# Fitting a minibinder to a DUF2513 domain-containing protein

A surface that mixes carboxylates with hydrophobic side chains poses an awkward problem: a binder has to cover the nonpolar groups without paying too much to displace water from the charges beside them. This site on a DUF2513 domain-containing protein was such a surface, spread over helices, a strand and several loops.

The target sequence was: MKRDMKLVFDVLVFIESTVTDCGPARIEILQELCTKRGVWDNSEAEDALVEEIMYQLHLLETGGLVVKTEMEPVGDQPDDIFYQLTWSGHDQLDSMRKVHSFT

The starting minibinder, of 94 residues, was: SREVLRQLREYFQGEFEEFKALLERDPEGFVEKRARYEAEAPEIIGRALRAVVGDQGDLSEAGQQMVEPFGRVAFARLMWDLHRALRDFRAAHQ

This is the structural model for those sequences.
Amino acid sequence: MKRDMKLVFDVLVFIESTVTDCGPARIEILQELCTKRGVWDNSEAEDALVEEIMYQLHLLETGGLVVKTEMEPVGDQPDDIFYQLTWSGHDQLDSMRKVHSFT
Amino acid sequence: SREVLRQLREYFQGEFEEFKALLERDPEGFVEKRARYEAEAPEIIGRALRAVVGDQGDLSEAGQQMVEPFGRVAFARLMWDLHRALRDFRAAHQ
Repeated sequence: MKRDMKLVFDVLVFIESTVTDCGPARIEILQELCTKRGVWDNSEAEDALVEEIMYQLHLLETGGLVVKTEMEPVGDQPDDIFYQLTWSGHDQLDSMRKVHSFT
Repeated sequence: SREVLRQLREYFQGEFEEFKALLERDPEGFVEKRARYEAEAPEIIGRALRAVVGDQGDLSEAGQQMVEPFGRVAFARLMWDLHRALRDFRAAHQ
């Protein structure tokens, strides 16, 4: 899997748009993008998109563009992970918007 | 906090079973109700929180902020399951 800048853009936009103290949960990001990309009627496309989104979120975290917040441990449920943009994440998104405005 | 999330998941599991019954009898009604849930997410989540932890007006602002993410997570799981249920229904009824 590779960094996918179109998918990264959609993820960052959704995280920014979620006005909460913790940002969106990972399951909320997955659901939003699966709906937006229209993959619900194709399980192979859905599974592939989920894997791609998870990979982008990992890259964004390791690149310092987002931070994860885990709520108090509720077993090993992945749905308890939330994402917020860092300062650098905001800068990256703003920069991408300027490029998209000219294309 | 674990108990609140578990109870919210149980609450929405009950609603999921109602949705599944609706899907079998009235697929168009299922789609309409799912769309309403999606559009009214804050009100639906608030109703679930009141059912599980009581009137949110009794909680401090910090307490409300602590439980609100659990409501959103449990609701997102419901919406995920509803999308998959419709997909599976359509595949089975072709």

Each candidate carried one substitution in the binder and was compared with its parent, the best design up to that point. All structures and outcomes came from computation, and none was measured at the bench.

## R87F

The R87F variant showed poorer predicted binding. In the parent, R87 on binder helix 3 lay against target W40, D41 and S43 and formed a salt bridge with E46. Phenylalanine could not be placed reliably, so its contacts were uncertain, but losing the charge pair was a plausible cost.

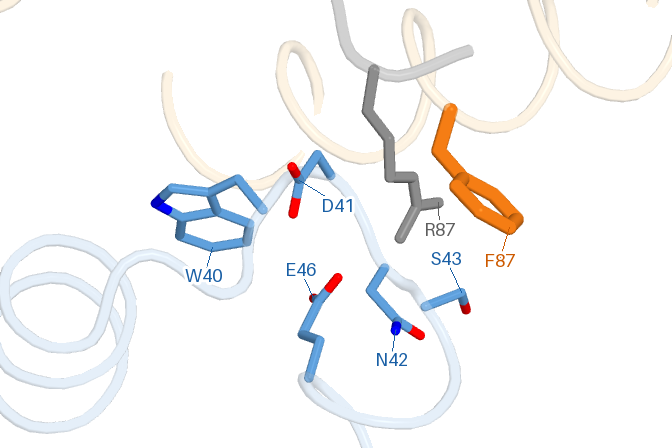
R87F is shown near target W40, D41, S43 and E46, with the old side chain in gray, the new one in orange and target residues in blue. Throughout, dashed lines are the polar contacts of just the one model drawn; the text goes by what most predictions agree on, which may be fewer bonds.

## H83M

The H83M variant was predicted to engage the target about as strongly as the parent did. H83, on helix 3, both rested against target W40 and hydrogen-bonded to it. Methionine kept only the packing, which suggested that the hydrogen bond was dispensable. The parent was retained.

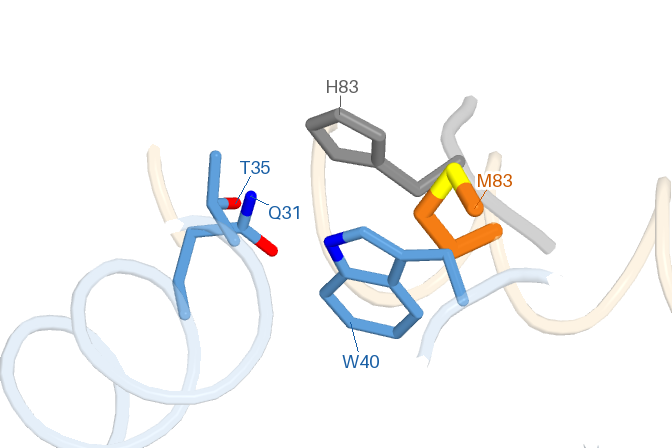
H83M is shown with target Q31, T35 and W40.

## R77K

R77K appeared to have little effect on modelled binding and was not kept. The helix 3 arginine had paired with target D79, whereas lysine only grazed I27. Binder V73 gained a contact with target A25, while binder L5 and A76 lost theirs with V74 and I27, respectively. The contacts did not explain why these losses were tolerated.

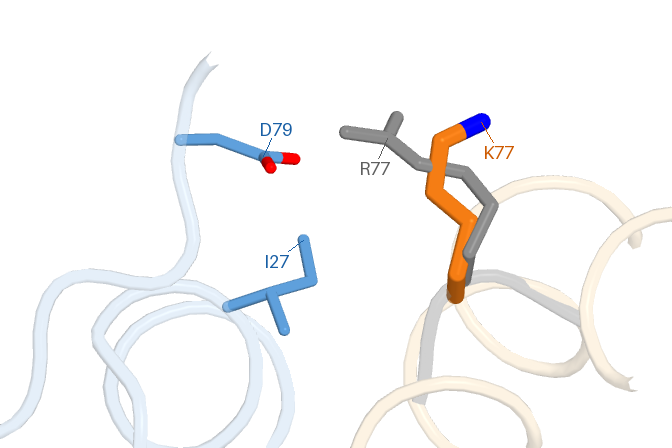
R77K is shown with target I27 and D79.

## R9A

Predicted engagement by the R9A variant was essentially unchanged. From helix 1, R9 had lain against target Q77 and made a salt bridge with D79, and alanine left only a glancing contact with Q77. Binder R77 also paired with D79 in the parent, so the bridge may have been redundant. Arginine stayed.

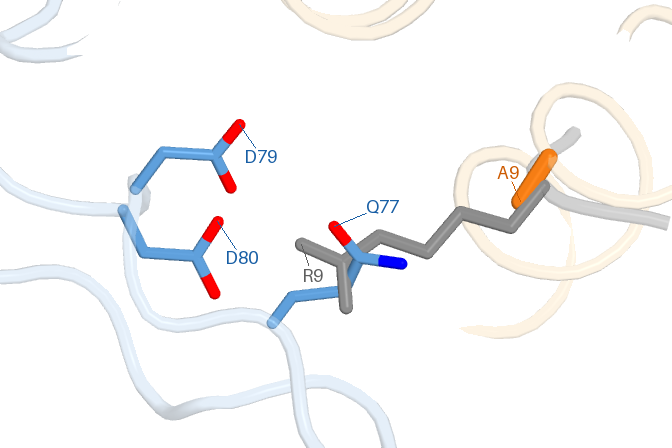
R9A is shown with target Q77, D79 and D80.

## S1E

The computed outcome of S1E was no real change in engagement. Neither serine nor glutamate at the binder's N-terminus made a lasting contact with the target, so the added charge probably remained in solvent. The substitution was dropped.

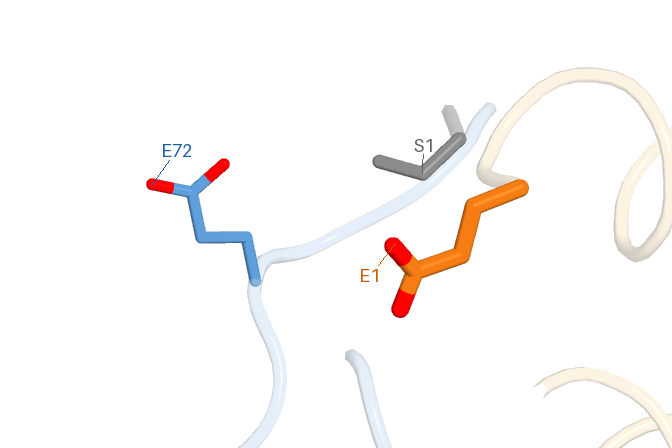
S1E is shown with target E72.

## Q65K

Put simply, Q65K was predicted to leave the binder sticking much as before. Q65, on helix 3, had no stable partner, and lysine merely brushed target D21. Opposite charges that meet so loosely in water usually contribute little. The starting design remained the parent.

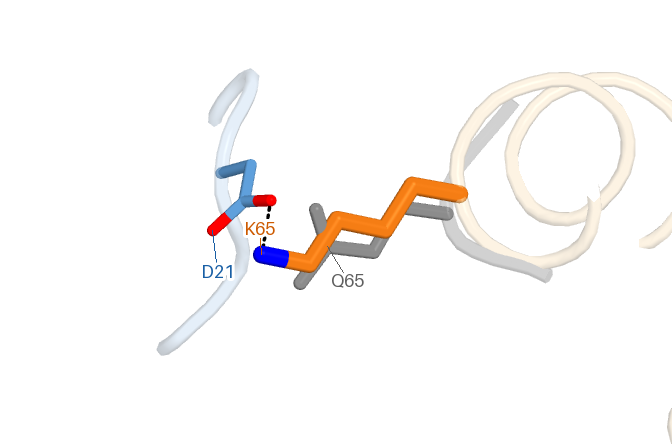
Q65K is shown with target D21.

## H83W

The H83W variant showed about the same predicted binding and was not adopted. Like methionine, tryptophan kept the contact with target W40 and gave up the hydrogen bond. With three quite different side chains faring alike, the position seemed permissive, at least among residues able to lean on that ring.

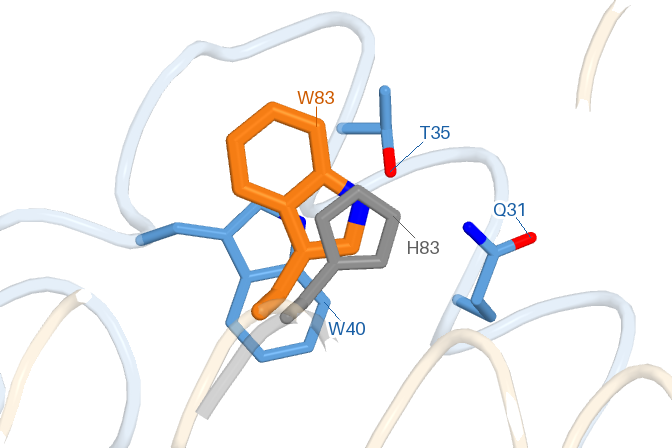
H83W is shown with target Q31, T35 and W40.

## L5R

The L5R variant was predicted to engage the target far more strongly than the parent did. Leucine, on helix 1, had reached only target V74. Arginine kept that contact, extended along M71 and D80, hydrogen-bonded to the E72 backbone and formed a salt bridge with D80. Its aliphatic stem and charged tip apparently suited both the nonpolar and the acidic parts of this loop.

On helix 3, binder P69, F70 and R77 also picked up contacts with target C22, F82 and Q77, respectively. This candidate became the parent.

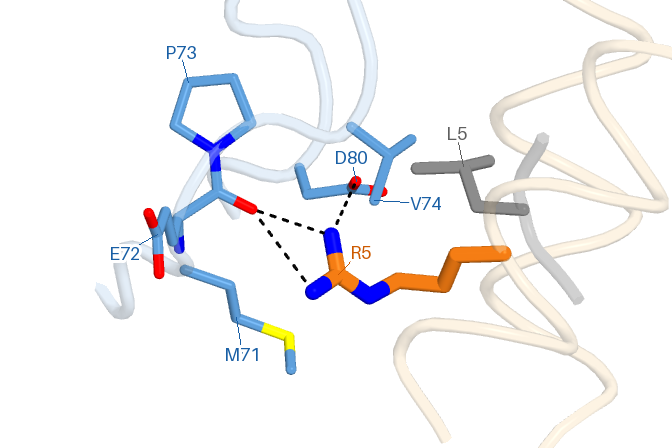
L5R is shown with target M71, E72, P73, V74 and D80.

## A76E

A76E appeared to impair modelled binding severely. The helix 3 alanine had sat against target I27, whereas glutamate lay against E28, probably forcing both bulk and like charge into a close approach. Binder P69 lost target C22, and binder W80 lost a backbone hydrogen bond with Q31. New contacts from binder R6 to V74 and from R77 to I27 did not compensate, and alanine stayed.

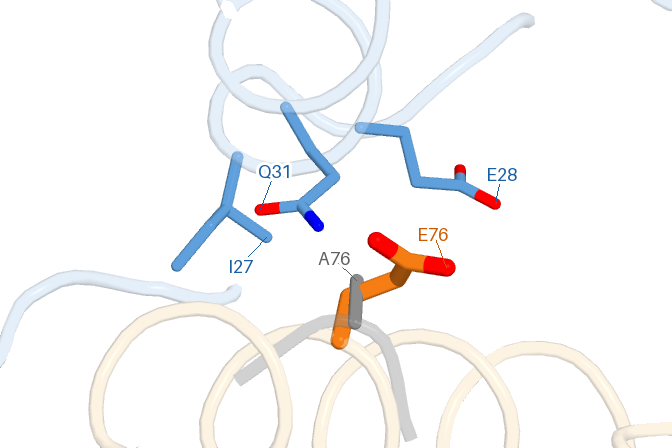
A76E is shown with target I27, E28 and Q31.

## W80F

Predicted engagement strengthened with W80F. The helix 3 tryptophan had occupied a largely hydrophobic patch formed by target I27, L30, Q31, C34, W40 and V50. Phenylalanine kept all of these but C34, and lacked the backbone hydrogen bond with Q31.

Meanwhile, binder R77 reached target I27 and binder R84 gained a salt bridge with D47. The smaller ring may have let the helix settle more favorably while still covering the patch. W80F was carried forward with L5R.

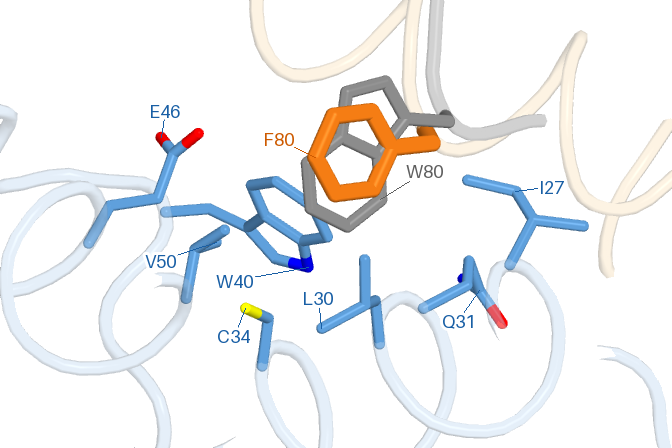
W80F is shown with target I27, L30, Q31, C34, W40 and V50.

## R9E

The outcome of R9E was a large loss in predicted engagement, and it was rejected. In this parent, R9 rested on target V74. Glutamate instead touched and hydrogen-bonded to Q77, but it brought its carboxylate close to D76. Binder R5 also lost target M71, while binder R72 gained T20. Since alanine had been tolerated here, albeit in an earlier parent, repulsion from the acidic loop was a likelier cause than the absence of arginine.

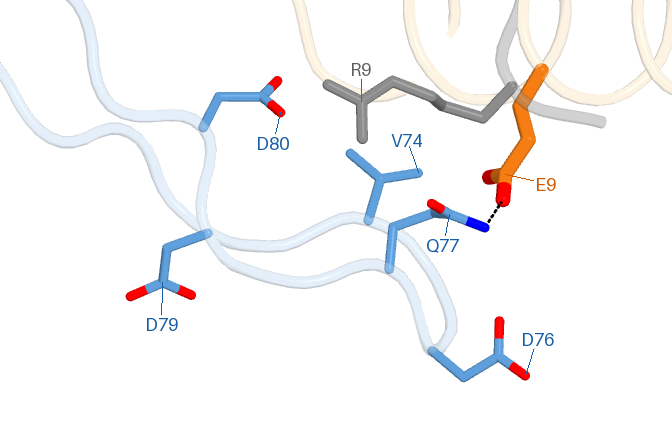
R9E is shown with target V74, D76, Q77, D79 and D80.

## V73A

In short, V73A was predicted to make the binder stick more tightly. The helix 3 valine had touched target A25, D79 and F82, and alanine retained only F82. One turn away, however, binder P69 gained contacts with C22 and F82. Trimming the branched side chain may have allowed that end of the helix to seat better, and alanine also favors helical structure. V73A joined L5R/W80F in the parent.

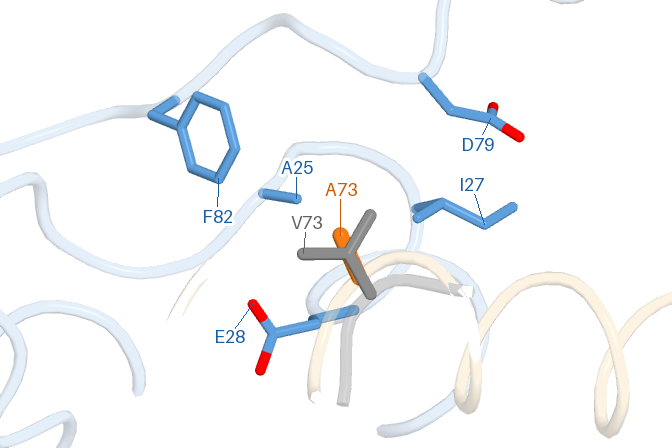
V73A is shown with target A25, D79 and F82.

## R5L

The R5L variant showed poorer predicted binding. Restoring leucine removed the packing against target M71 and V74, the hydrogen bond to the E72 backbone and the D80 salt bridge, leaving only a faint contact with D80. Binder R9 and R77 also let go of target V74 and Q77. Arginine thus still seemed to secure the loop in this newer background, and it was retained.

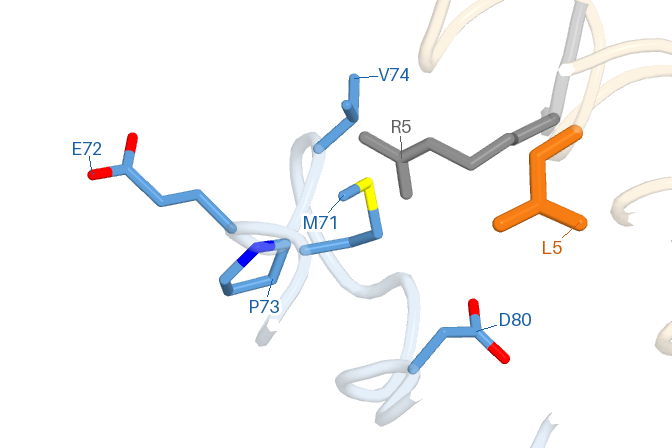
R5L is shown with target M71, E72, P73, V74 and D80.

## F70L

The F70L variant was predicted to engage the target less strongly than the parent did. On helix 3, both side chains contacted target M71 and F82, so the partners alone did not explain the difference. The aromatic ring may have fitted against them more fully. Binder R9 and R77 again lost target V74 and Q77, hinting at a looser hold on the loop. Phenylalanine stayed.

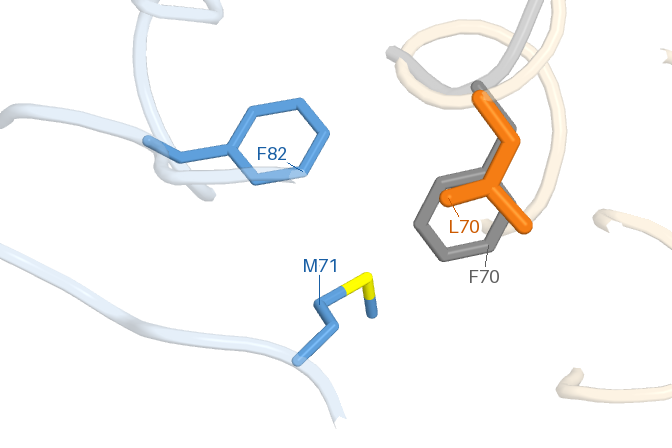
F70L is shown with target M71 and F82.

## R84Y

R84Y appeared to weaken modelled binding greatly and was discarded. The helix 3 arginine had formed salt bridges with both target E46 and D47. Tyrosine lay against E46 and hydrogen-bonded to it, as binder H83 now did too, while binder P69 lost target F82. These hydrogen bonds were probably a poor replacement for a positive charge shared between adjacent carboxylates.

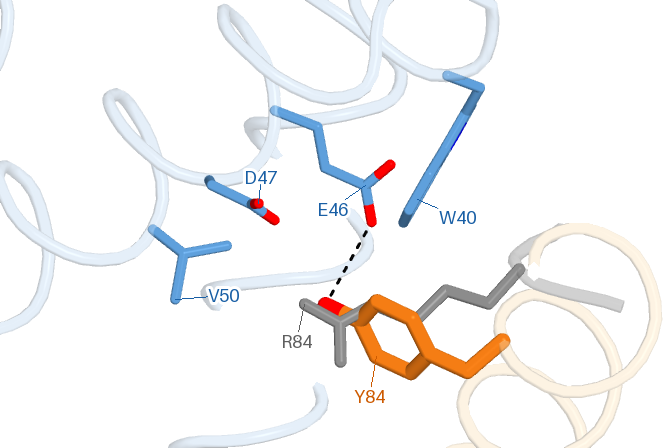
R84Y is shown with target W40, E46, D47 and V50.

## A76Q

Predicted engagement waned with A76Q. Alanine touched both target I27 and E28 in this parent, but glutamine kept only E28. Binder P69 lost target F82, although binder R2 gained a hydrogen bond to the P73 backbone. Both larger residues tried here gave up I27, which pointed to limited room. Glutamate's heavier penalty may have reflected its charge, though the parents differed. Alanine was retained.

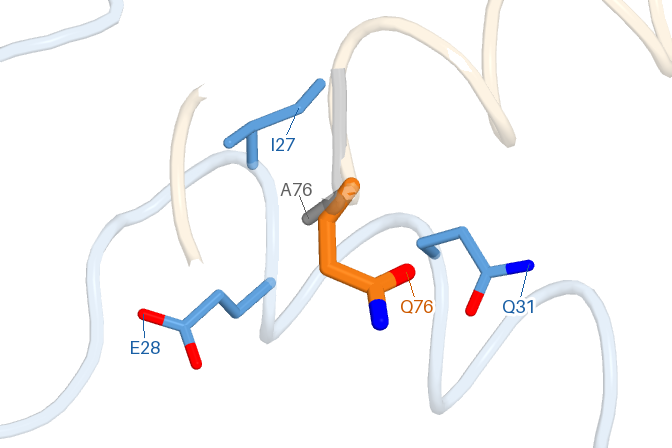
A76Q is shown with target I27, E28 and Q31.

## L5R/V73A/W80F

The best design overall combined L5R/V73A/W80F. It was predicted to bind far better than the starting design, and its interface was modelled with confidence.

Its sequence was: SREVRRQLREYFQGEFEEFKALLERDPEGFVEKRARYEAEAPEIIGRALRAVVGDQGDLSEAGQQMVEPFGRAAFARLMFDLHRALRDFRAAHQ

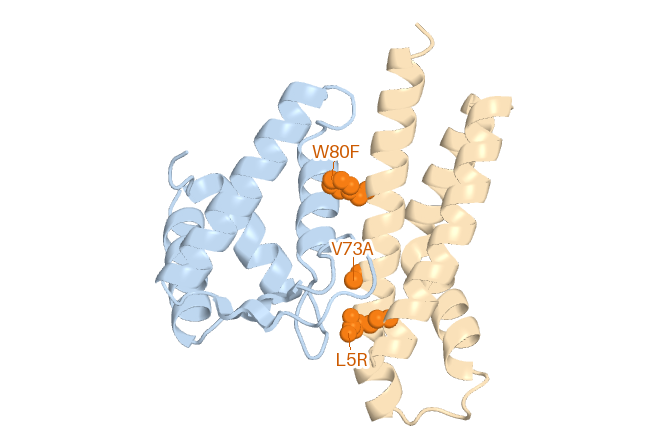
The whole complex is shown with the target in pale blue, the binder in pale orange and the L5R/V73A/W80F side chains as orange spheres.

## What this target asked of a binder

The predictions favored a closely fitted hydrophobic face on binder helix 3. Phenylalanine was preferred to tryptophan at position 80, against target I27, L30, W40 and V50, and to leucine at position 70, against M71 and F82. Between these rings, alanine fared best of the residues tried at positions 73 and 76.

Around that face, they favored arginine at position 5 for the target loop from M71 to D80, at position 84 for E46 and D47, and at position 87 for E46. Not every polar contact mattered equally: in the starting design, R9A, R77K and both replacements of H83 made little difference, as did the peripheral S1E and Q65K.

The changes to avoid, by these predictions, were acidic side chains at binder positions 9 and 76 beside target carboxylates, extra bulk at 73 and 76, and uncharged replacements for the arginines at 5, 84 and 87.